Q: The target is a DUF192 domain-containing protein from Conexibacter, possibly just one domain of it: MCPNRLLPLARQPLLPPLDRLDARRAATPLARLRGLAGIAPDEVAATTALLLPRTRSIHTFAMRFPLDLVWIGHDGRAVRIDAAVPPRRLRACARAAEVLELPAGTALVARLRPGAPVR

The starting binder is a nanobody, numbered sequentially along its chain: QVQLVESGGGLVQAGGSLRLSCAASGFTVSLNLMHWYRQAPGKEREWVAAITPIEGKTHYADSVKGRFTISRDNAKNTVYLQMNSLKPEDTAVYYCNVIVDDDPGQLGKYWGQGTQVTVSS

Predicted complex (target, then binder):
């Protein structure tokens, strides 16, 4: 079940096996600033993911659960994966063009390696 | 069938210790990120700790860091939460949680039934 705050956002196609996620695109500056902040752990689904375009740094302030971060280069490939980033942290990846945020522990992300095609 | 069963809760005086267990079946604990959450009466569920697959790196909410330790026993397919220096504010039902690709083809999010921890002053 997609969190209510994410329902209005456009779907973001991803490459297999990540196409099994209900990934959404944070196209506005406000959506990028919010990320997944404030969403209750009970509201987030196993398939929830949010792509933040044009983003090389993120914060997890106001997060209510840890995140997995897939930093994506300009070529659409993963350049770094940060697992289980706790709330109240900052992260940055200078090589990234964008970042995919997920609730920490999604099995599909655990198998990703740098260089893997994402989009 | 993915199943999570918490145990080890109870009544303890402030400053005391408890160890919670989460026995898992239907998936391999060491290959999945495992979480502990808690929910106090009248409050929303709050993340407590996580242990990463394979390397077993640990992460904690600021409110419990230094007092709680998450660990696992891969042979028993079980996750633990060692809780030291307990405070009345730690009173809650404690849940373990996982997101797994169950029976290849469906991602599932699973919660245990919870175990009650009550810390008296």

Where do they meet?

A: The binder's framework lays Tyr37 against target Pro41 and Phe65, and Trp47 against target Pro66, Pro86 and Pro87. Binder Glu44, Arg45 and Asp62 form salt bridges with target Arg64, Asp42 and the Arg88/Arg89 pair, respectively. CDR1 covers target Ala104 and Gly105, while CDR3 lies along target Arg20, Ala46 and Thr106. All structures and binding effects here are computed, not measured.

Q: Each round modifies the incumbent, the best binder so far. Determine whether binding rises after p.Asn32Tyr in CDR1.

A: No, it is predicted to fall. Asparagine only grazes target Ala107, and tyrosine packs against it, but binder Lys109 loses contact with target Ala46. These small shifts do not clearly explain the decline. The starting design stays.

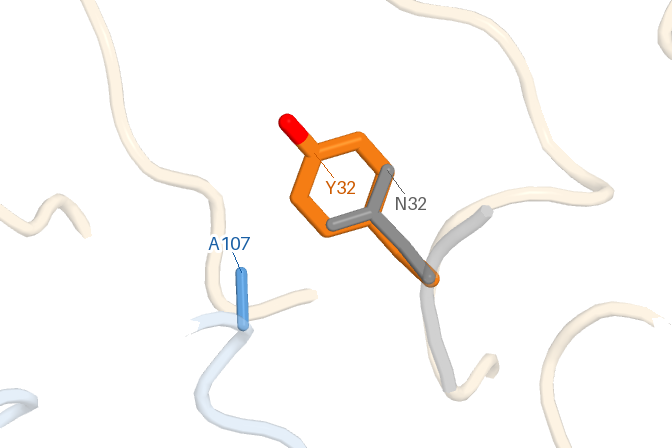
Binder p.Asn32Tyr beside target Ala107, with the old side chain gray, the new one orange and target residues blue. Throughout, dashed lines are the polar contacts of just the one model drawn; only those that persist from model to model count as bonds in the text.

Q: So if I introduce p.Asp101Ser in CDR3, does binding go down?

A: Yes, the prediction drops. Serine exchanges a salt bridge with target Arg20 for a hydrogen bond to the backbone of target Ala107. Binder Ile99 and Lys109 also slip off target Thr106 and Ala46. The small side chain probably offers too little in return, and is not kept.

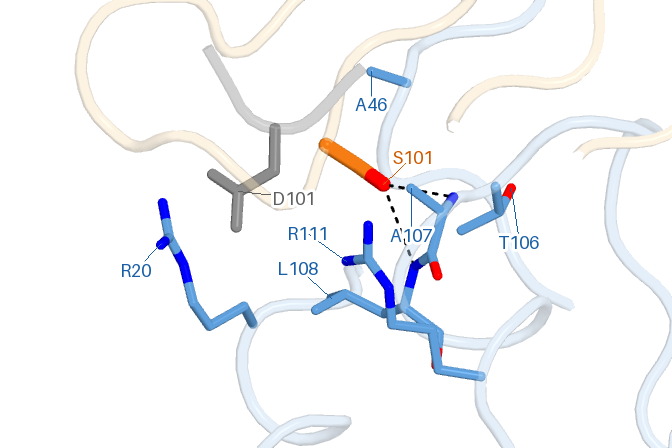
Binder p.Asp101Ser among target Arg20, Ala107 and Arg111.

Q: Would p.Asp101His strengthen the grip?

A: No, it weakens the modelled grip. Histidine gives up the same salt bridge, instead hydrogen-bonding to the backbone of target Ala46 and resting on target Thr106. Binder Ile99, Leu107 and Lys109 each shed a packing contact, so the ring may be unsettling its neighbours. Aspartate stays.

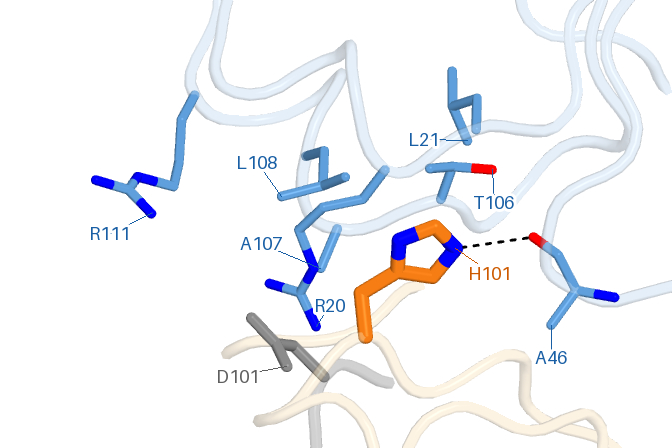
Binder p.Asp101His near target Arg20, Ala46 and Thr106.

Q: Is p.Gln106Leu, also in CDR3, tolerated without loss of affinity?

A: No, much of the predicted affinity is lost. Both side chains merely brush target Arg20, though binder Ile99 and Lys109 again lose their packing on target Thr106 and Ala46. Local contacts cannot account for so large a loss. The incumbent stands.

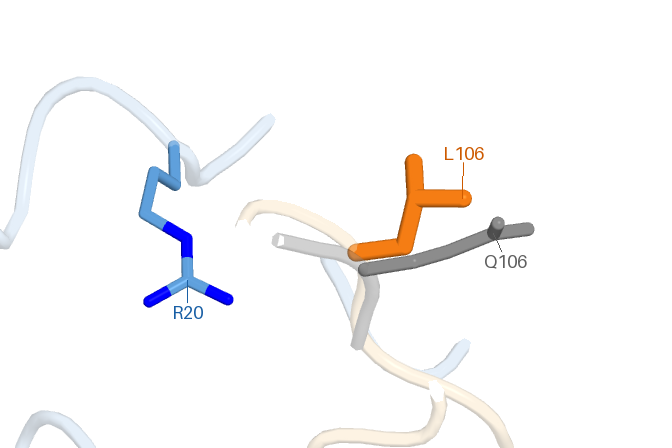
Binder p.Gln106Leu beside target Arg20.

Q: State whether p.Leu107Val in CDR3 is favourable or unfavourable.

A: Strongly unfavourable in the model. Leucine packs on target Ala46, Thr47 and Leu108, while the shorter valine misses Thr47. Binder Ile99 picks up target Gly105, but binder His35 and His59 stop packing on target Ala104 and Ala84. Leucine's reach seems to matter, and it stays.

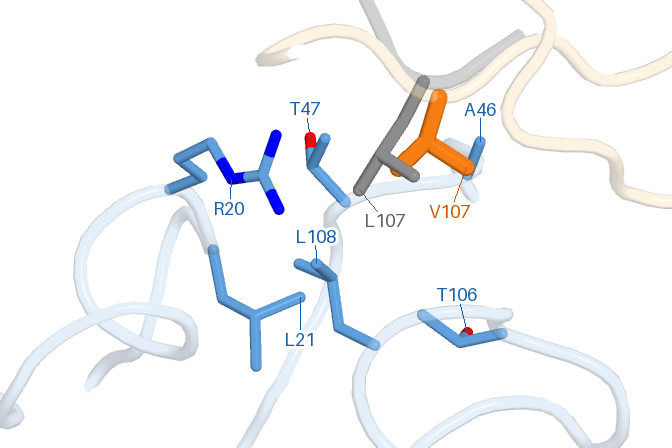
Binder p.Leu107Val against target Ala46, Thr47 and Leu108.

Q: Is p.His35Val in CDR1 a gain or a loss, in your view?

A: Seemingly a heavy loss, as computed. Histidine nestles against target Pro66 and Ala104 and hydrogen-bonds to the Ala104 backbone. Valine's side chain cannot make that bond and finds no lasting contact. A new backbone hydrogen bond between binder Arg45 and target Arg64 apparently cannot compensate, so histidine remains.

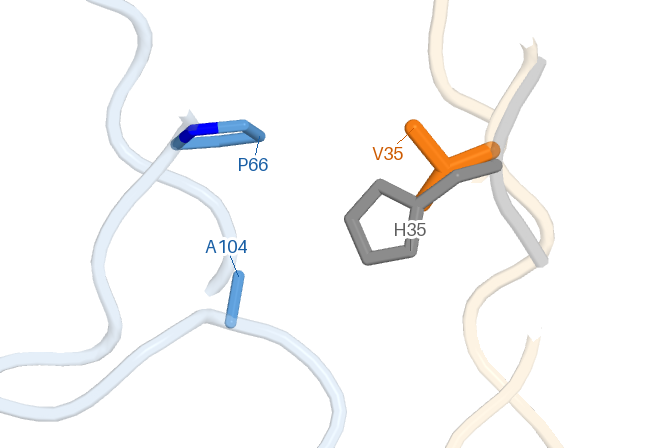
Binder p.His35Val facing target Pro66 and Ala104.

Q: Determine whether binding rises after p.Leu33Ala in CDR1.

A: No, modelled binding falls. Leucine covers target Ala104 and Gly105, but alanine reaches only Gly105. Although binder Pro53 gains target Ala110, the smaller side chain probably leaves this nonpolar patch underfilled. The incumbent is unchanged.

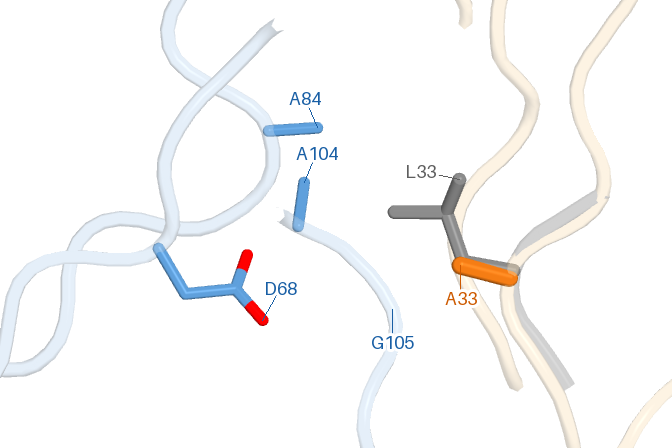
Binder p.Leu33Ala over target Ala104 and Gly105.

Q: If I introduce p.His35Tyr, does binding go down?

A: Yes, it is predicted to drop sharply. The binder has no reliable placement, so the new contacts cannot be read. Tyrosine may be too long for the space by target Pro66 and Ala104. Together with valine's result, this suggests that histidine's size and hydrogen bonding suit the spot, and it stays.

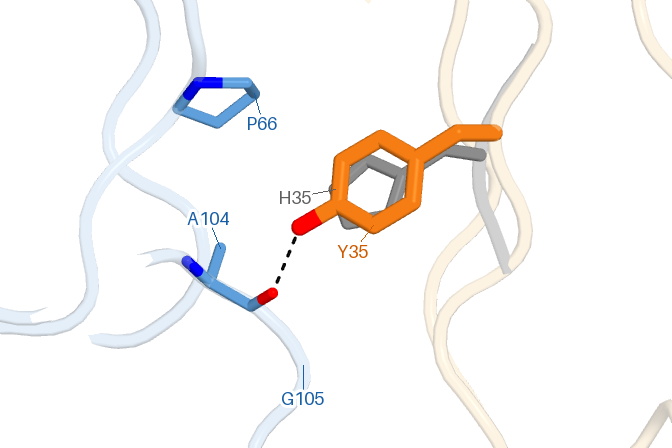
Binder p.His35Tyr near target Pro66, Ala104 and Gly105.

Q: Would p.Leu33Tyr, p.Ile99Val and p.Lys109Gln together strengthen the grip?

A: No, the predicted grip is far weaker, and the binding arrangement becomes uncertain. The set enlarges the side chain over target Ala104, shortens the one on target Ala46 and Thr106, and replaces the lysine that bonds to the backbone of target Pro41 and Val44. Any could be responsible, and none is kept.

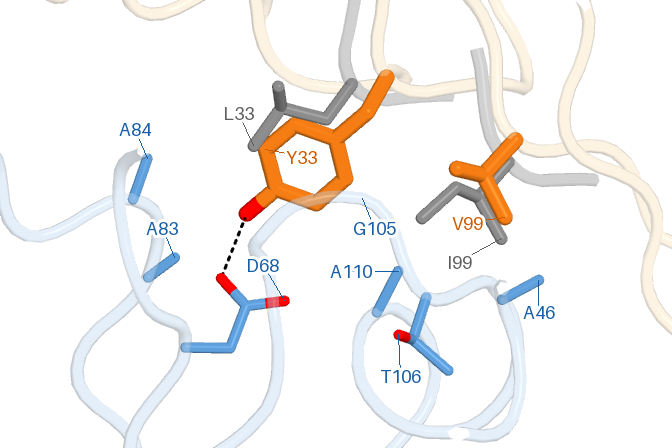
Binder p.Leu33Tyr and p.Ile99Val near target Ala46, Ala84, Gly105 and Thr106.

Q: Is p.Asp101Arg tolerated without loss of affinity?

A: Yes, and predicted affinity even improves. The salt bridge to target Arg20 goes, but arginine packs on target Val109 and hydrogen-bonds to its backbone, despite the like charge of nearby target Arg111. Binder Pro53, Leu107 and Trp111 gain packing on target Leu108, Val109 and Pro41, while binder His35, His59 and Ile99 lose some. Arginine's length probably opens up contacts that serine and histidine miss. This becomes the incumbent.

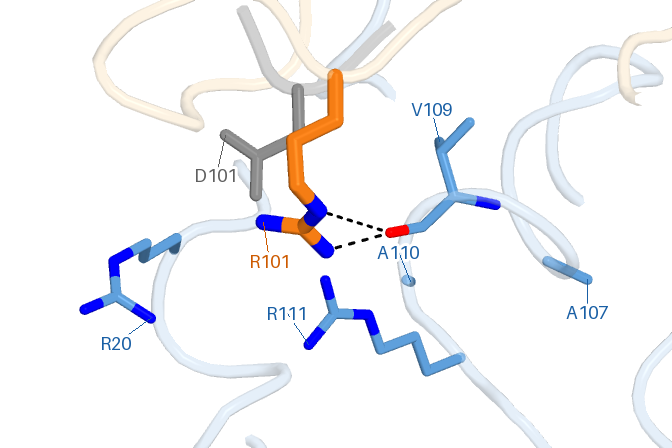
Binder p.Asp101Arg near target Arg20, Val109 and Arg111.

Q: State whether combining p.Asn32Tyr, p.Arg101Glu and p.Gly108Ser is favourable or unfavourable.

A: Markedly unfavourable, by prediction. Glutamate forms a salt bridge with target Arg111 but gives up arginine's hold on target Val109. Binder Leu107 returns from Val109 to its original partners, and binder Pro53 leaves target Leu108. The tyrosine and serine hardly engage. Blame cannot be divided, but pairing the charges does not rescue this set, which is dropped.

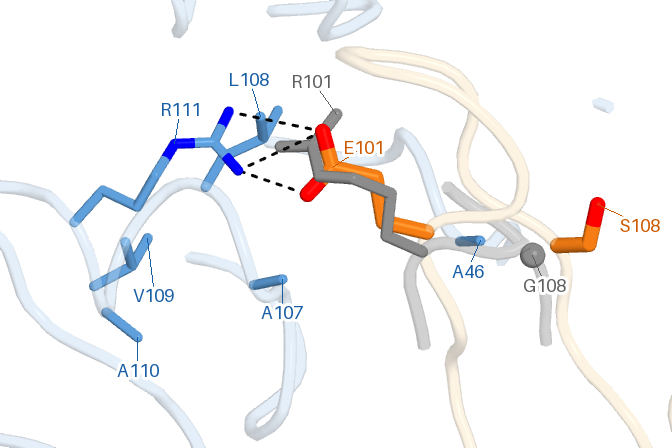
Binder p.Arg101Glu and p.Gly108Ser near target Ala46, Val109 and Arg111.

Q: Is the combination of p.Asn32Thr, p.Leu33Phe and p.Leu107Tyr a gain or a loss?

A: Seemingly a large loss, with no dependable pose predicted. Rings replace the leucine on target Ala84, Ala104 and Gly105 and the leucine on target Val109. Crowding is plausible, but no single substitution can be blamed. The incumbent holds.

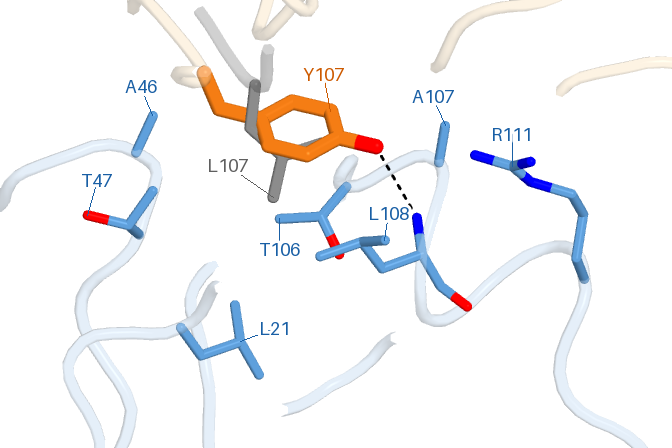
Binder p.Leu107Tyr near target Ala46, Thr47 and Leu108.

Q: Determine whether binding rises after p.Pro104Asp in CDR3.

A: No, the prediction stays about flat. Neither proline nor aspartate keeps any contact with the target, which probably explains the indifference. The incumbent retains proline.

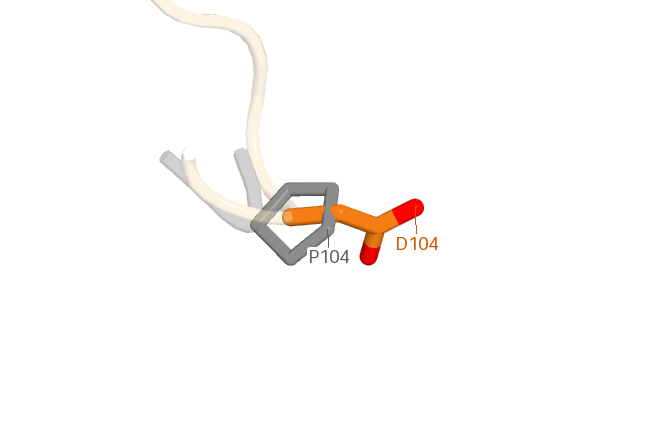
Binder p.Pro104Asp, with no target residue close enough to draw.

Q: If I introduce p.Leu31Gln, p.Asn32Tyr and p.Pro104Asp together, does binding go down?

A: No, predicted binding goes up. In CDR1, glutamine skims target Leu108 as leucine did, while tyrosine now packs on target Val109. The aspartate just reaches target Arg20, and binder Arg101 adds packing on target Arg111. Tyrosine alone hurts the starting design and aspartate alone is neutral, so the gain may depend on context or on the glutamine. All three enter the incumbent.

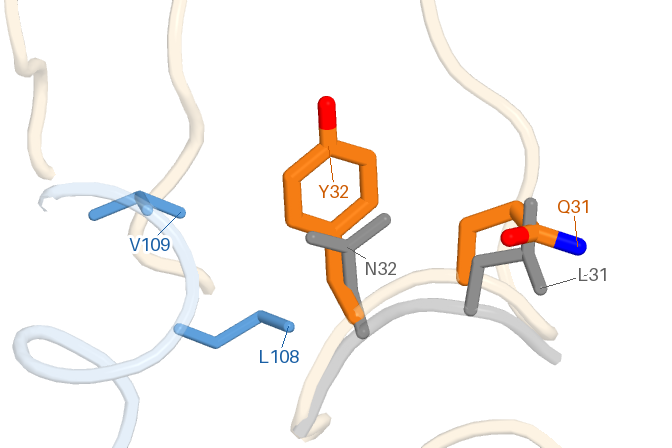
Binder p.Asn32Tyr and p.Leu31Gln beside target Leu108 and Val109.

Q: Would p.Ile99Tyr in CDR3 strengthen the grip?

A: Yes, it strengthens modelled binding. Isoleucine by now packs only on target Ala46, whereas tyrosine spans Ala46, Pro103, Gly105 and Thr106. Binder His35 regains packing on target Ala104, and binder Leu107 adds target Ala110, though binder Arg101, Lys109 and Trp111 each give up some packing. The broad ring seems well matched to these small residues, and it is carried forward.

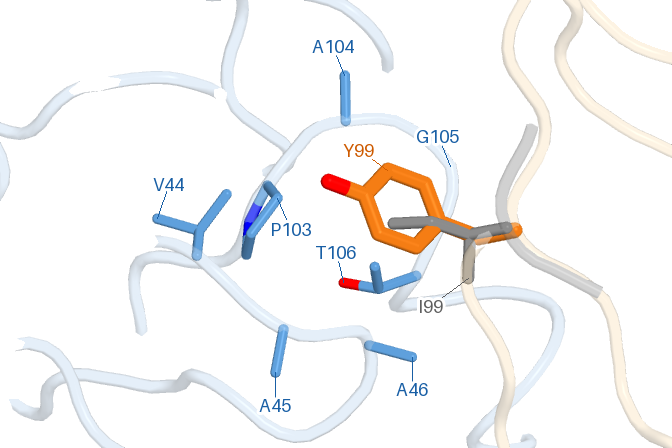
Binder p.Ile99Tyr against target Ala46, Pro103, Gly105 and Thr106.

Q: Is p.Leu107Glu tolerated without loss of affinity?

A: No, predicted affinity falls steeply, and no trustworthy pose emerges. Leucine sits among target Ala46, Thr47, Val109 and Ala110, a largely nonpolar setting where burying a charge is likely to be costly. Leucine stays.

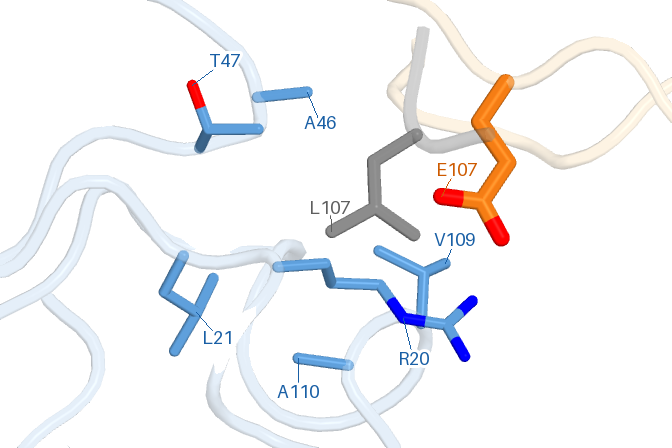
Binder p.Leu107Glu, laid onto the incumbent's pose, among target Ala46, Thr47, Val109 and Ala110.

Q: State whether p.Leu33Phe, p.Gly105Leu and p.Gly108Lys together are favourable or unfavourable.

A: Very unfavourable in the prediction, which cannot place the binder with confidence. A ring replaces the leucine on target Ala104, and two CDR3 glycines gain side chains, including binder Gly105, which makes a backbone hydrogen bond with target Arg20. Crowding or lost loop flexibility could be responsible, but the effects cannot be separated. None is adopted.

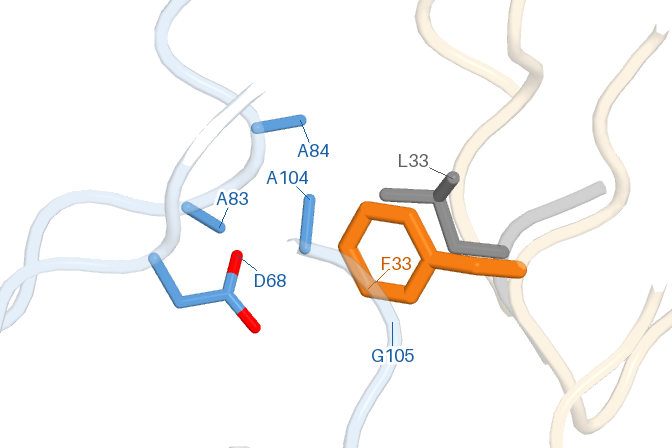
Binder p.Leu33Phe near target Ala84, Ala104 and Gly105.

Q: Which design is best overall?

A: The one carrying p.Leu31Gln, p.Asn32Tyr, p.Ile99Tyr, p.Asp101Arg and p.Pro104Asp, with a confidently modelled interface and far better predicted binding than the start: QVQLVESGGGLVQAGGSLRLSCAASGFTVSQYLMHWYRQAPGKEREWVAAITPIEGKTHYADSVKGRFTISRDNAKNTVYLQMNSLKPEDTAVYYCNVYVRDDDGQLGKYWGQGTQVTVSS

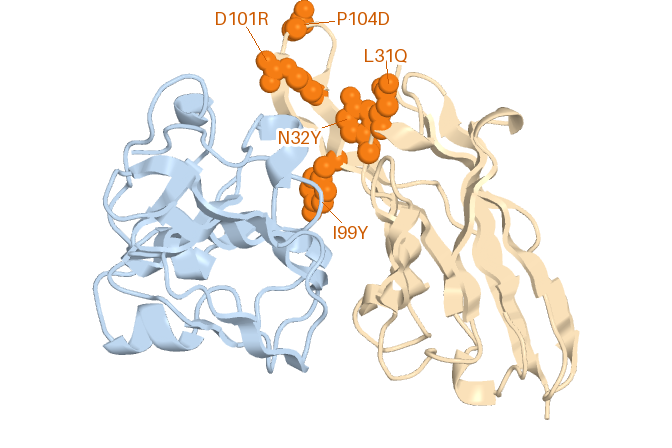
The final complex, with the target pale blue, the binder pale orange and side chains that differ from the start as orange spheres.

Q: What does this target want from a binder?

A: The predictions favour close packing over its small nonpolar residues, plus hydrogen bonds to its backbone. On the binder, that means histidine at 35 for target Ala104, a broad tyrosine at 99 across target Ala46 and Gly105, and leucines at 33 and 107. Position 101 does best with a long arginine reaching the backbone of target Val109, even with like charges nearby. Tyrosine at 32 features in a gain only alongside other substitutions. Binder Tyr37, Trp47 and the framework salt bridges persist in the final design, though no round tests them.

The predictions argue against shrinking binder Leu33 or Leu107, putting glutamate at 107, swapping His35 for valine or tyrosine, and replacing Gln106 with leucine. Aromatic rings at 33 are also suspect, although they appear only in combinations.